# Mutations at the interface of a minibinder and carboxymuconolactone decarboxylase

Target, carboxymuconolactone decarboxylase from Burkholderia: MNPIEQNADLLHLFNPDGVRLANETVRPVFPDLVDKLASDIYGYAYRRPGIDLKTRHLVTLGVISAMGGCENQLRFQLGAALHLGISVEQIREVFIQVQVFAGNARAFNAAAIFKSVADEFQNNE

Starting minibinder, 75 residues: SSPRTEELIRAITQFFRDEFGLGDDFEFEPDTPAQQRFLRRLEDEMFGDDGDDGEEAFQNALQNFAQDMYEFFGF

Here is the predicted structure of the unmutated complex.
Amino acid sequence: MNPIEQNADLLHLFNPDGVRLANETVRPVFPDLVDKLASDIYGYAYRRPGIDLKTRHLVTLGVISAMGGCENQLRFQLGAALHLGISVEQIREVFIQVQVFAGNARAFNAAAIFKSVADEFQNNE
Amino acid sequence: SSPRTEELIRAITQFFRDEFGLGDDFEFEPDTPAQQRFLRRLEDEMFGDDGDDGEEAFQNALQNFAQDMYEFFGF
């Protein structure tokens, strides 16, 4: 099994169609990068026991929000947060941390992206 | 391969290095049929009869592939 298939449990939680579509679209073109990323993120980082899955994902949201310039990644990871069952209120707390430690612009941009993501998630109920 | 194809492979390599933060040891190498089809598709976007916007079409196709990566892996 390739690393996408080995980590299907987590990938399914982040994106229900992710395993199938990744194997059909991106992995055939870019197998080494795809396998490394799946292994590093889902095979290693997100399997570590030191903090639980949802807590780890809130840290991910904070990092990506504070970096800026990662809007596509943030959009995906905010959607994944909702699929994981992280509450809207918990995600808003991430934006408070970003505002205080990384500034208003980063926090407002992240919140705007989250509004779009949350609207799409509600519509797909 | 042709000099035009080699230039395109370098452009693809540089785009992925920049987009995914890869090091100088990464190179796109169209070794498999799927990779060769991907290269052919990008050649068609860049050098097809699309008027003056071949470079834009090429960059858009690369960005669409990167978007697929983001949607499936969260990076």
């Amino acid at each position: 099994m390739n690393p996408i298939e080995q980590n299907a449990d987590l990938l399914h939680l982040f994106n229900p169609d992710g395993v199938r579509l990744a194997n059909e679209t991106v992995r055939p073109v870019f197998p080494d990068l795809v396998d490394k990323l799946a292994s590093d993120i889902y095979g290693y980082a997100y399997r570590r026991p030191g903090i639980d899955l949802k807590t780890r994902h809130l840290v991910t949201l904070g990092v990506i929000s504070a970096m800026g310039g990662c809007e596509n990644q943030l959009r995906f990871q905010l959607g994944a947060a909702l699929h994981l069952g992280i509450s809207v209120e918990q995600i808003r707390e991430v934006f408070i941390q970003v505002q205080v430690f990384a500034g208003n612009a980063r926090a407002f941009n992240a919140a705007a992206i989250f509004k779009s993501v949350a609207d799409e998630f509600q519509n797909n109920e | 391969s042709s000099p035009r194809t080699e230039e395109l492979i370098r452009a693809i390599t540089q785009f992925f290095r920049d987009e995914f933060g890869l090091g100088d040891d990464f190179e796109f190498e169209p070794d498999t049929p799927a990779q060769q089809r991907f290269l052919r598709r990008l050649e068609d976007e860049m050098f097809g009869d699309d008027g003056d916007d071949g470079e834009e079409a090429f960059q858009n196709a690369l960005q669409n592939f990167a978007q697929d990566m983001y949607e499936f892996f969260g990076f």

The site was largely helical and hydrophobic. Target residues Val26, Val29, Phe30, Leu33 and Val34 formed a nonpolar patch, with the charged Asp32 and Lys36 nearby, while Asn15, Asn72, Gln73 and Gln77 offered hydrogen-bonding groups. The starting binder met the patch with Phe16 and Phe20 from its first helix, side chains from the following loop, Phe38 from its second helix, and Phe65 and Met69 from its third. Its last few residues combined nonpolar packing with backbone hydrogen bonds.

All structures and binding outcomes described here were computed, not measured. Each mutant was made from the best design so far and compared with it.

Mutant 1. F26I, in the loop after the binder's first helix, raised computed binding. Phenylalanine had rested against target Phe30 alone, whereas isoleucine also reached Asp32, Leu33 and Lys36. Binder Phe16, Phe20 and Leu22 gained contacts too, suggesting that the smaller, branched side chain let this whole region settle closer. The mutation was carried forward.

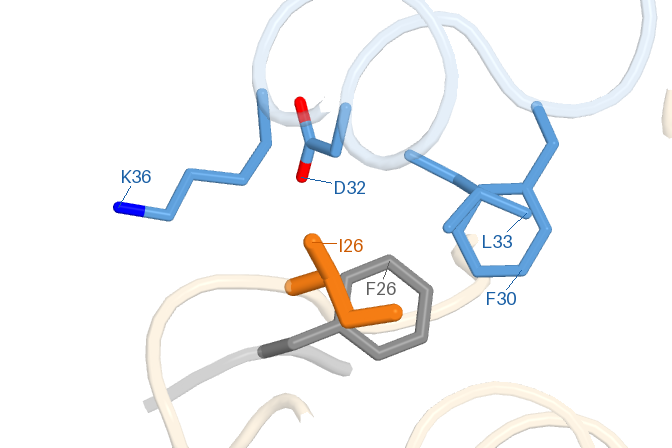
F26I beside target Phe30, Asp32, Leu33 and Lys36, with the old side chain gray, the new one orange and the target residues blue. Each close-up shows one of several predicted models, with close polar atoms joined by dashes; the description keeps to bonds found in a majority of the models.

Mutant 2. F28L, in the same loop, ranked far worse and was dropped. Binder Phe28 had lain against target Val29 and Phe30, and with leucine the binder could not be placed reliably. Since leucine is also hydrophobic, the size or flat face of the ring probably mattered.

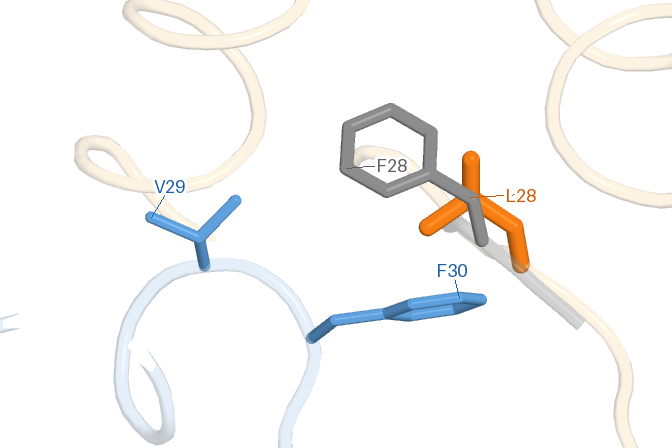
F28L with target Val29 and Phe30.

Mutant 3. I26F/M69F was predicted to bind much more weakly and was not kept. It undid the loop substitution and put a rigid ring in the third helix, where flexible Met69 had fitted against target Val26, Leu33 and Val34. No dependable complex emerged to show which mutation was responsible.

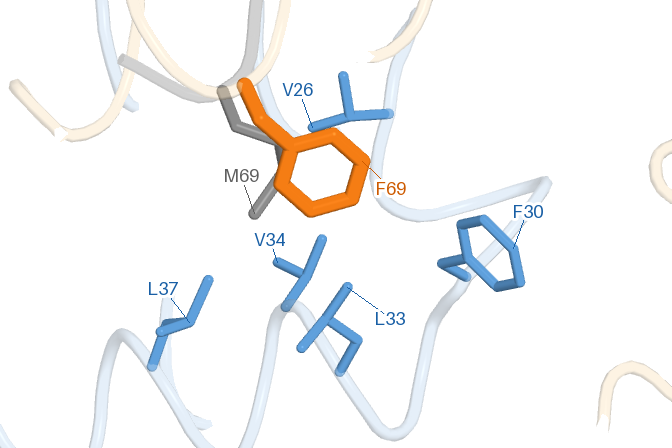
M69F among target Val26, Phe30, Leu33, Val34 and Leu37.

Mutant 4. With F28V/F75M, computed binding fell sharply, and the pair was discarded. The binder lost one ring from target Val29 and Phe30 and another, at its C-terminus, from target Leu37 and Ile41, and its placement became uncertain. Given mutant 2, losing Phe28 may have been enough.

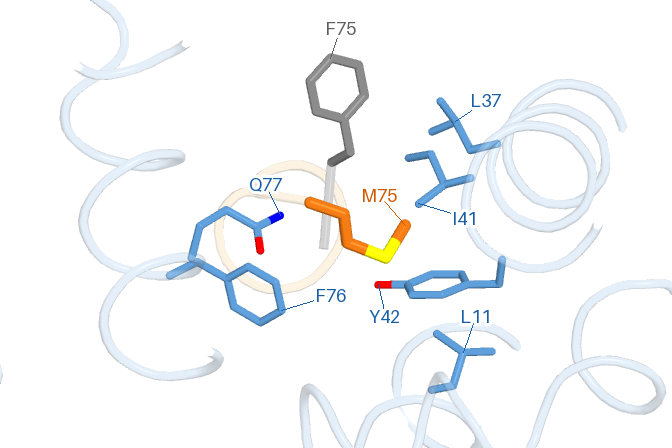
F75M near target Leu37, Ile41, Tyr42 and Phe76.

Mutant 5. I26F/G48D/E56Q/M69F ranked far worse and was set aside. Neither binder Gly48, in a loop, nor Glu56, in the third helix, had touched the target consistently. Changing them did not rescue the pair from mutant 3, and the binding geometry again went unresolved.

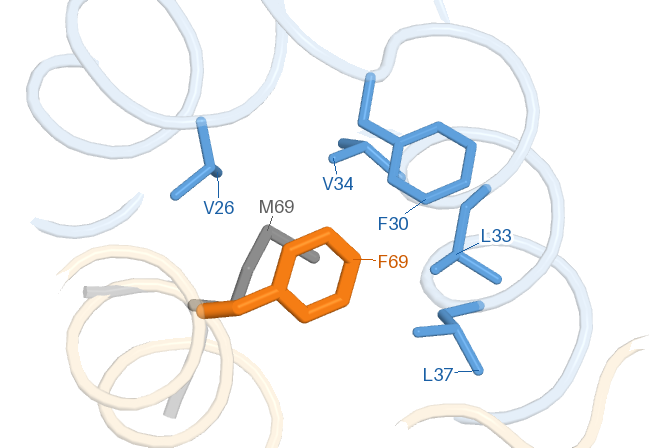
M69F with target Val26, Phe30, Leu33, Val34 and Leu37.

Mutant 6. G74D, in the binder's tail, was expected to be a much weaker binder, so glycine stayed. Its backbone had hydrogen-bonded to target Gln77, whereas the mutant had no well-defined bound position. Glycine permits close approaches and unusual backbone angles, either of which aspartate may have prevented.

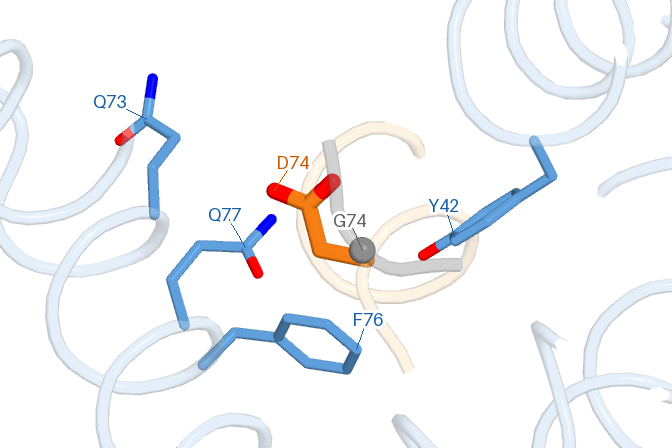
G74D overlaid on the earlier complex, near target Tyr42, Gln73, Phe76 and Gln77.

Mutant 7. F72I/F75V was predicted to bind more tightly. Near the end of the third helix, Phe72 had touched target Leu21 and Thr25; isoleucine nestled among Gly18, Leu21, Ala22 and Val26 and kept the backbone hydrogen bond to Asn15. Binder Val75 held on to target Ile41 but gave up Leu37, which binder Met69 now reached. A closer fit at position 72 was a plausible cause, although neither mutation was tested alone. Both were carried forward.

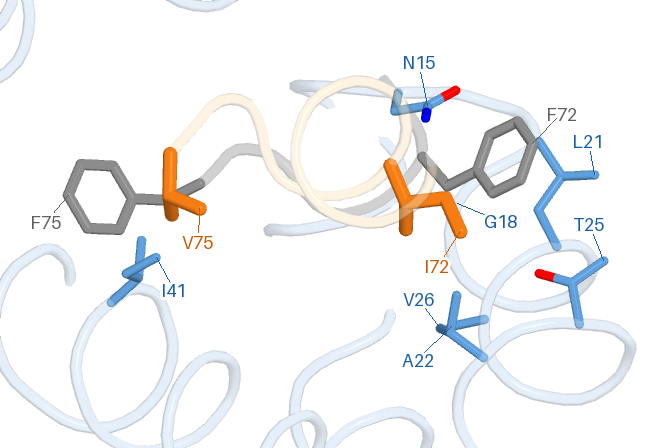
F72I/F75V with target Asn15, Gly18, Leu21, Ala22, Thr25, Val26 and Ile41.

Mutant 8. M69F by itself lowered computed binding and was not retained. The ring met the same target residues as methionine, namely Val26, Leu33, Val34 and Leu37, while binder Phe65, a helical turn away, lost target Phe30. In this setting the added bulk may have displaced a neighbour without finding new partners.

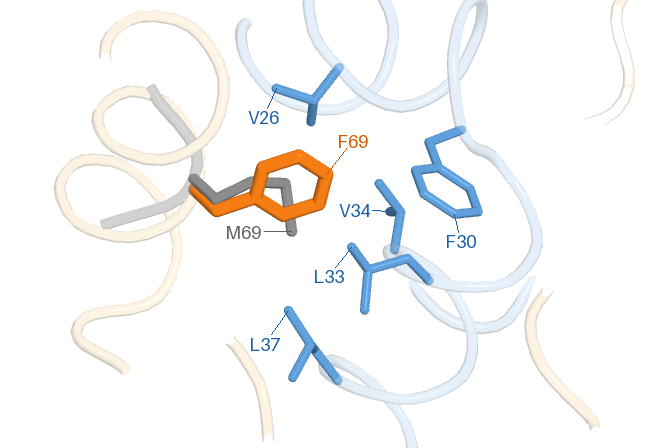
M69F beside target Val26, Phe30, Leu33, Val34 and Leu37.

Mutant 9. I26Q/M69F/E71K/V75I ranked far worse and was rejected. Polar Gln26 only grazed target Lys36, surrendering the broad packing of isoleucine, and binder Leu22 and Asp25 lost their packing against that lysine. Positions 69 and 71 kept their partners, while Ile75 added target Leu37 and a backbone hydrogen bond to Gln73. The losses in the loop seemed to outweigh the gains at the tail, though no single mutation could be blamed.

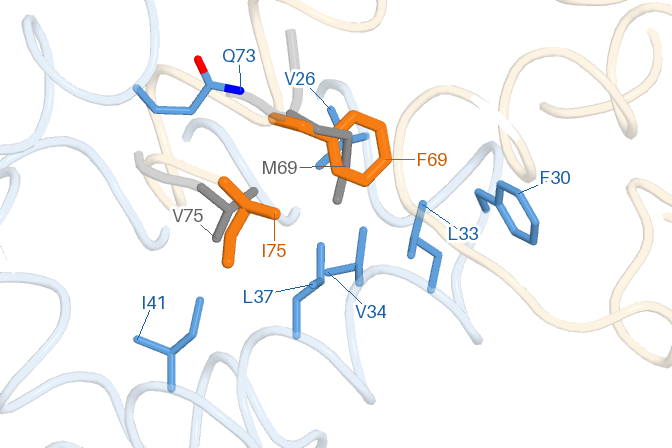
M69F/V75I with target Val26, Leu33, Val34, Leu37, Ile41 and Gln73.

Mutant 10. E27R/E71K was predicted to bind more weakly, and both glutamates stayed. In the loop, Glu27 had only brushed target Phe30 and Asp32, and arginine brushed just Phe30. Position 71, in the third helix, kept its backbone hydrogen bond to target Asn15. Binder Asp25, however, lost its salt bridge to target Lys36, a possible indirect cost of the charge reversals.

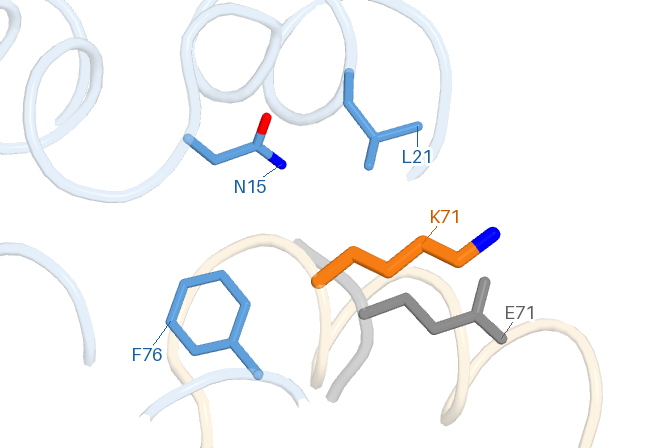
E71K near target Asn15, Leu21 and Phe76.

Mutant 11. I26F/M69F, now in a binder carrying Ile72 and Val75, ranked worse and was dropped. Phe69 added target Phe30 to its partners, but Phe26 lost Asp32, Leu33 and Lys36. The neighbouring contacts gained in mutant 1 also vanished, supporting the idea that isoleucine helped seat the loop.

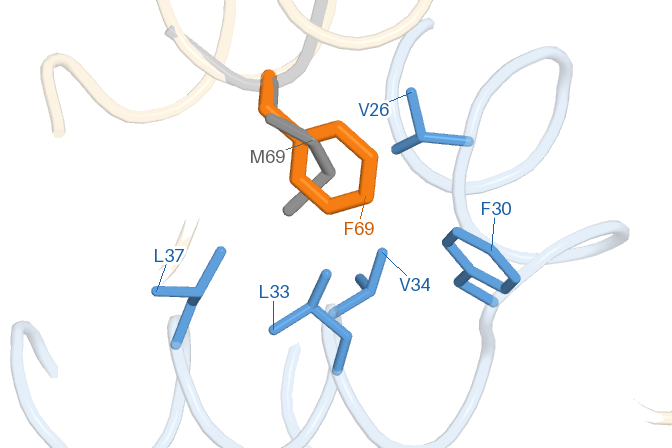
M69F and the surrounding target Val26, Phe30, Leu33, Val34 and Leu37.

Mutant 12. Q35I/D68E sent computed binding steeply down and was discarded. Gln35, in the second helix, had leaned on target Val29, while Asp68, in the third, had scarcely reached target Val26. A β-branched residue at position 35 may have suited the helix or its packing poorly, but without a trustworthy complex the cause remained open.

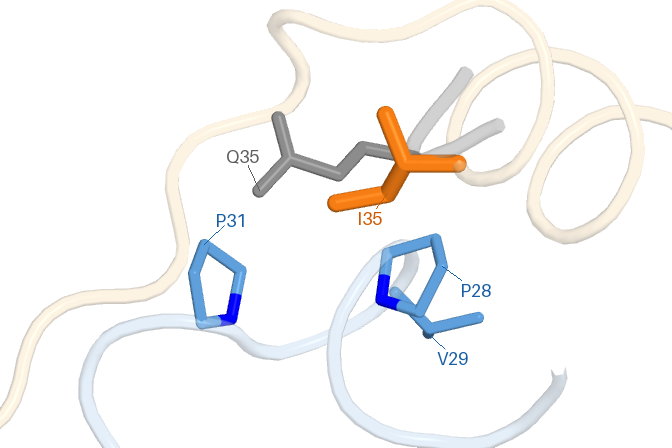
Q35I beside target Pro28, Val29 and Pro31.

Mutant 13. E27N/F28Y/F38K/F65W was expected to be a far weaker binder and was not kept. The binder's phenylalanines around target Val29 were altered together: position 28 gained a hydroxyl, 38 a charge and 65 a larger ring. No reliable binding mode was found, perhaps because this nonpolar cluster tolerated added polarity or bulk poorly.

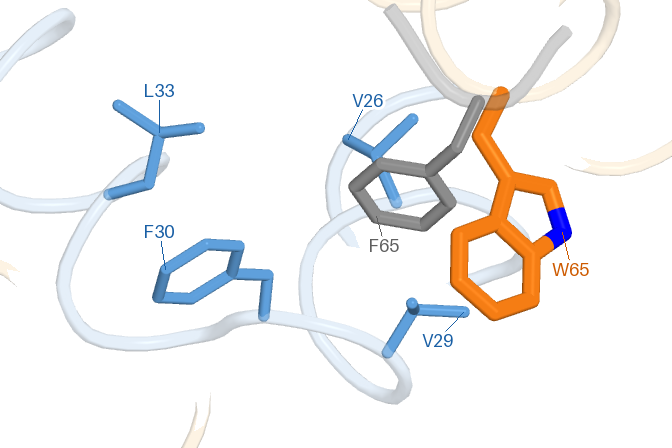
F65W with target Val26, Val29, Phe30 and Leu33.

Mutant 14. D25N/E27H/F65W/V75K ranked far worse and was abandoned. It removed the loop charge that paired with target Lys36, enlarged the ring lying on target Val26, Val29 and Phe30, and put lysine where valine had met target Ile41. Any of these could have hurt, and the modelled complex was too uncertain to distinguish them.

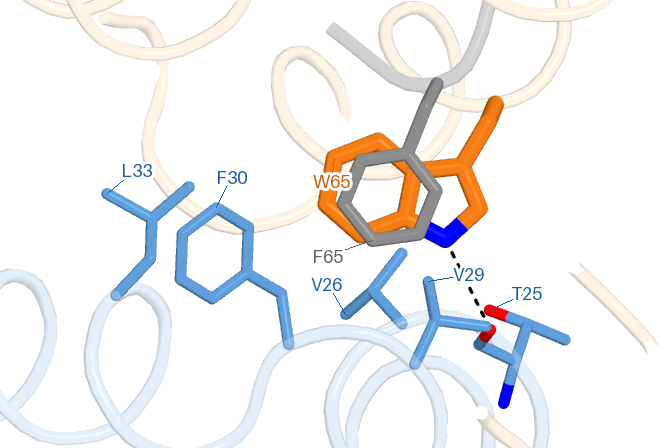
F65W near target Thr25, Val26, Val29, Phe30 and Leu33.

Mutant 15. With E71K alone, computed binding went down, so glutamate was retained. Lysine preserved the backbone hydrogen bond to target Asn15 and added packing against Leu21, and its binder neighbours gained contacts. Farther away, binder Ile26, Phe28 and Met69 lost target Leu33, Val29 and Leu37, respectively. The binder may have shifted toward its C-terminal contacts at the expense of the central patch.

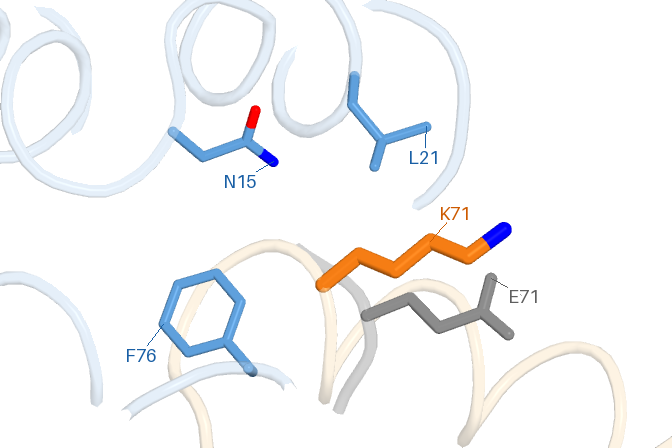
E71K with target Asn15, Leu21 and Phe76.

Mutant 16. I26F/E29K/Q67N/V75I was predicted to bind more weakly and was set aside. Phe26 again touched only target Phe30, the shorter Asn67 in the third helix lost the hydrogen bond to target Asn72, and binder Asp25 lost its salt bridge. Lys29, in the loop, found no lasting partner. Ile75 reached target Leu37, apparently too little to compensate.

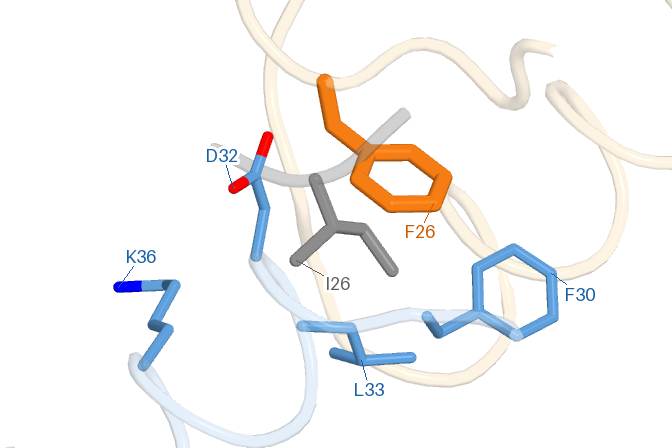
I26F beside target Phe30, Asp32, Leu33 and Lys36.

Mutant 17. E29K/E45A/D68L/M69F ranked better, and all four mutations were carried forward. Leu68 packed against target Val26, which aspartate had only skimmed, and Phe69 kept the partners of methionine. Lys29 lightly touched target Asp32, while position 45, in the second helix, stayed off the interface. Binder Phe73 gained target Leu37, although Phe28 lost target Val29, Phe65 lost Phe30 and Gln67 lost its hydrogen bond. Replacing a charge with leucine beside a nonpolar surface was a reasonable explanation, especially as M69F alone had ranked worse, but D68L was never isolated.

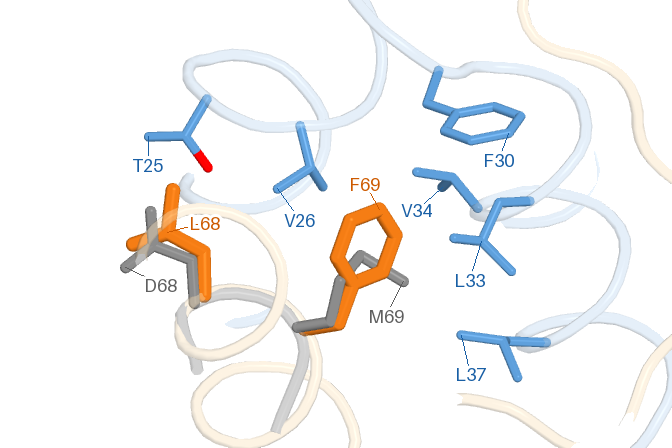
D68L/M69F with target Thr25, Val26, Phe30, Leu33, Val34 and Leu37.

Mutant 18. T5E left computed binding essentially unchanged and was not adopted. Neither threonine nor glutamate at this position in the first helix made lasting contact with the target, which fitted the neutral result.

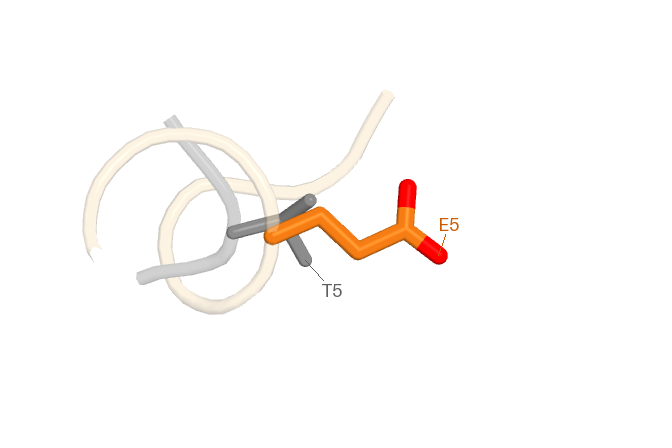
T5E, with no target residue close enough to be drawn.

The best design overall was mutant 17, which carried F26I/E29K/E45A/D68L/M69F/F72I/F75V and ranked far better than the starting binder, with a confidently predicted interface.

Final sequence: SSPRTEELIRAITQFFRDEFGLGDDIEFKPDTPAQQRFLRRLEDAMFGDDGDDGEEAFQNALQNFAQLFYEIFGV

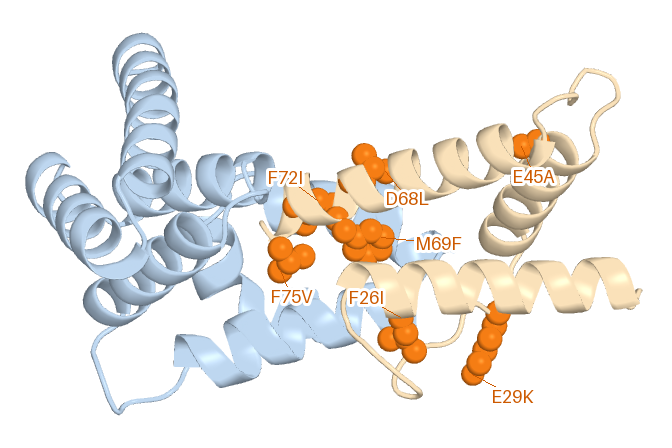
The whole final complex, with the target pale blue, the binder pale orange and the side chains that differ from the start as orange spheres.

The predictions favored a binder that covered the target's nonpolar surface from Val26 to Leu37 with hydrophobic side chains of well-matched shape. In the binder's loop, this meant isoleucine at position 26 and phenylalanine at 28, with Asp25 positioned to pair with target Lys36. Binder Phe16, Phe20, Gln35, Phe38 and Phe65 surrounded the same patch. Leucine at 68 was favored as part of a group, and position 69 took methionine or, depending on the accompanying mutations, phenylalanine. Toward the C-terminus, the preferred arrangement was branched Ile72 and Val75 around Phe73 and Gly74, with the backbone hydrogen-bonding to target Asn15, Gln73 and Gln77.

The predictions disfavored leucine at binder position 28, aspartate at 74, lysine at 71 and a return to phenylalanine at 26. Glutamine at 26, isoleucine at 35, tryptophan at 65 and lysine at 38 or 75 appeared only in combinations that ranked far worse, so they warrant caution on less direct evidence. Contacts gained near the tail generally did not improve predicted binding when the loop lost part of its hold on the central patch.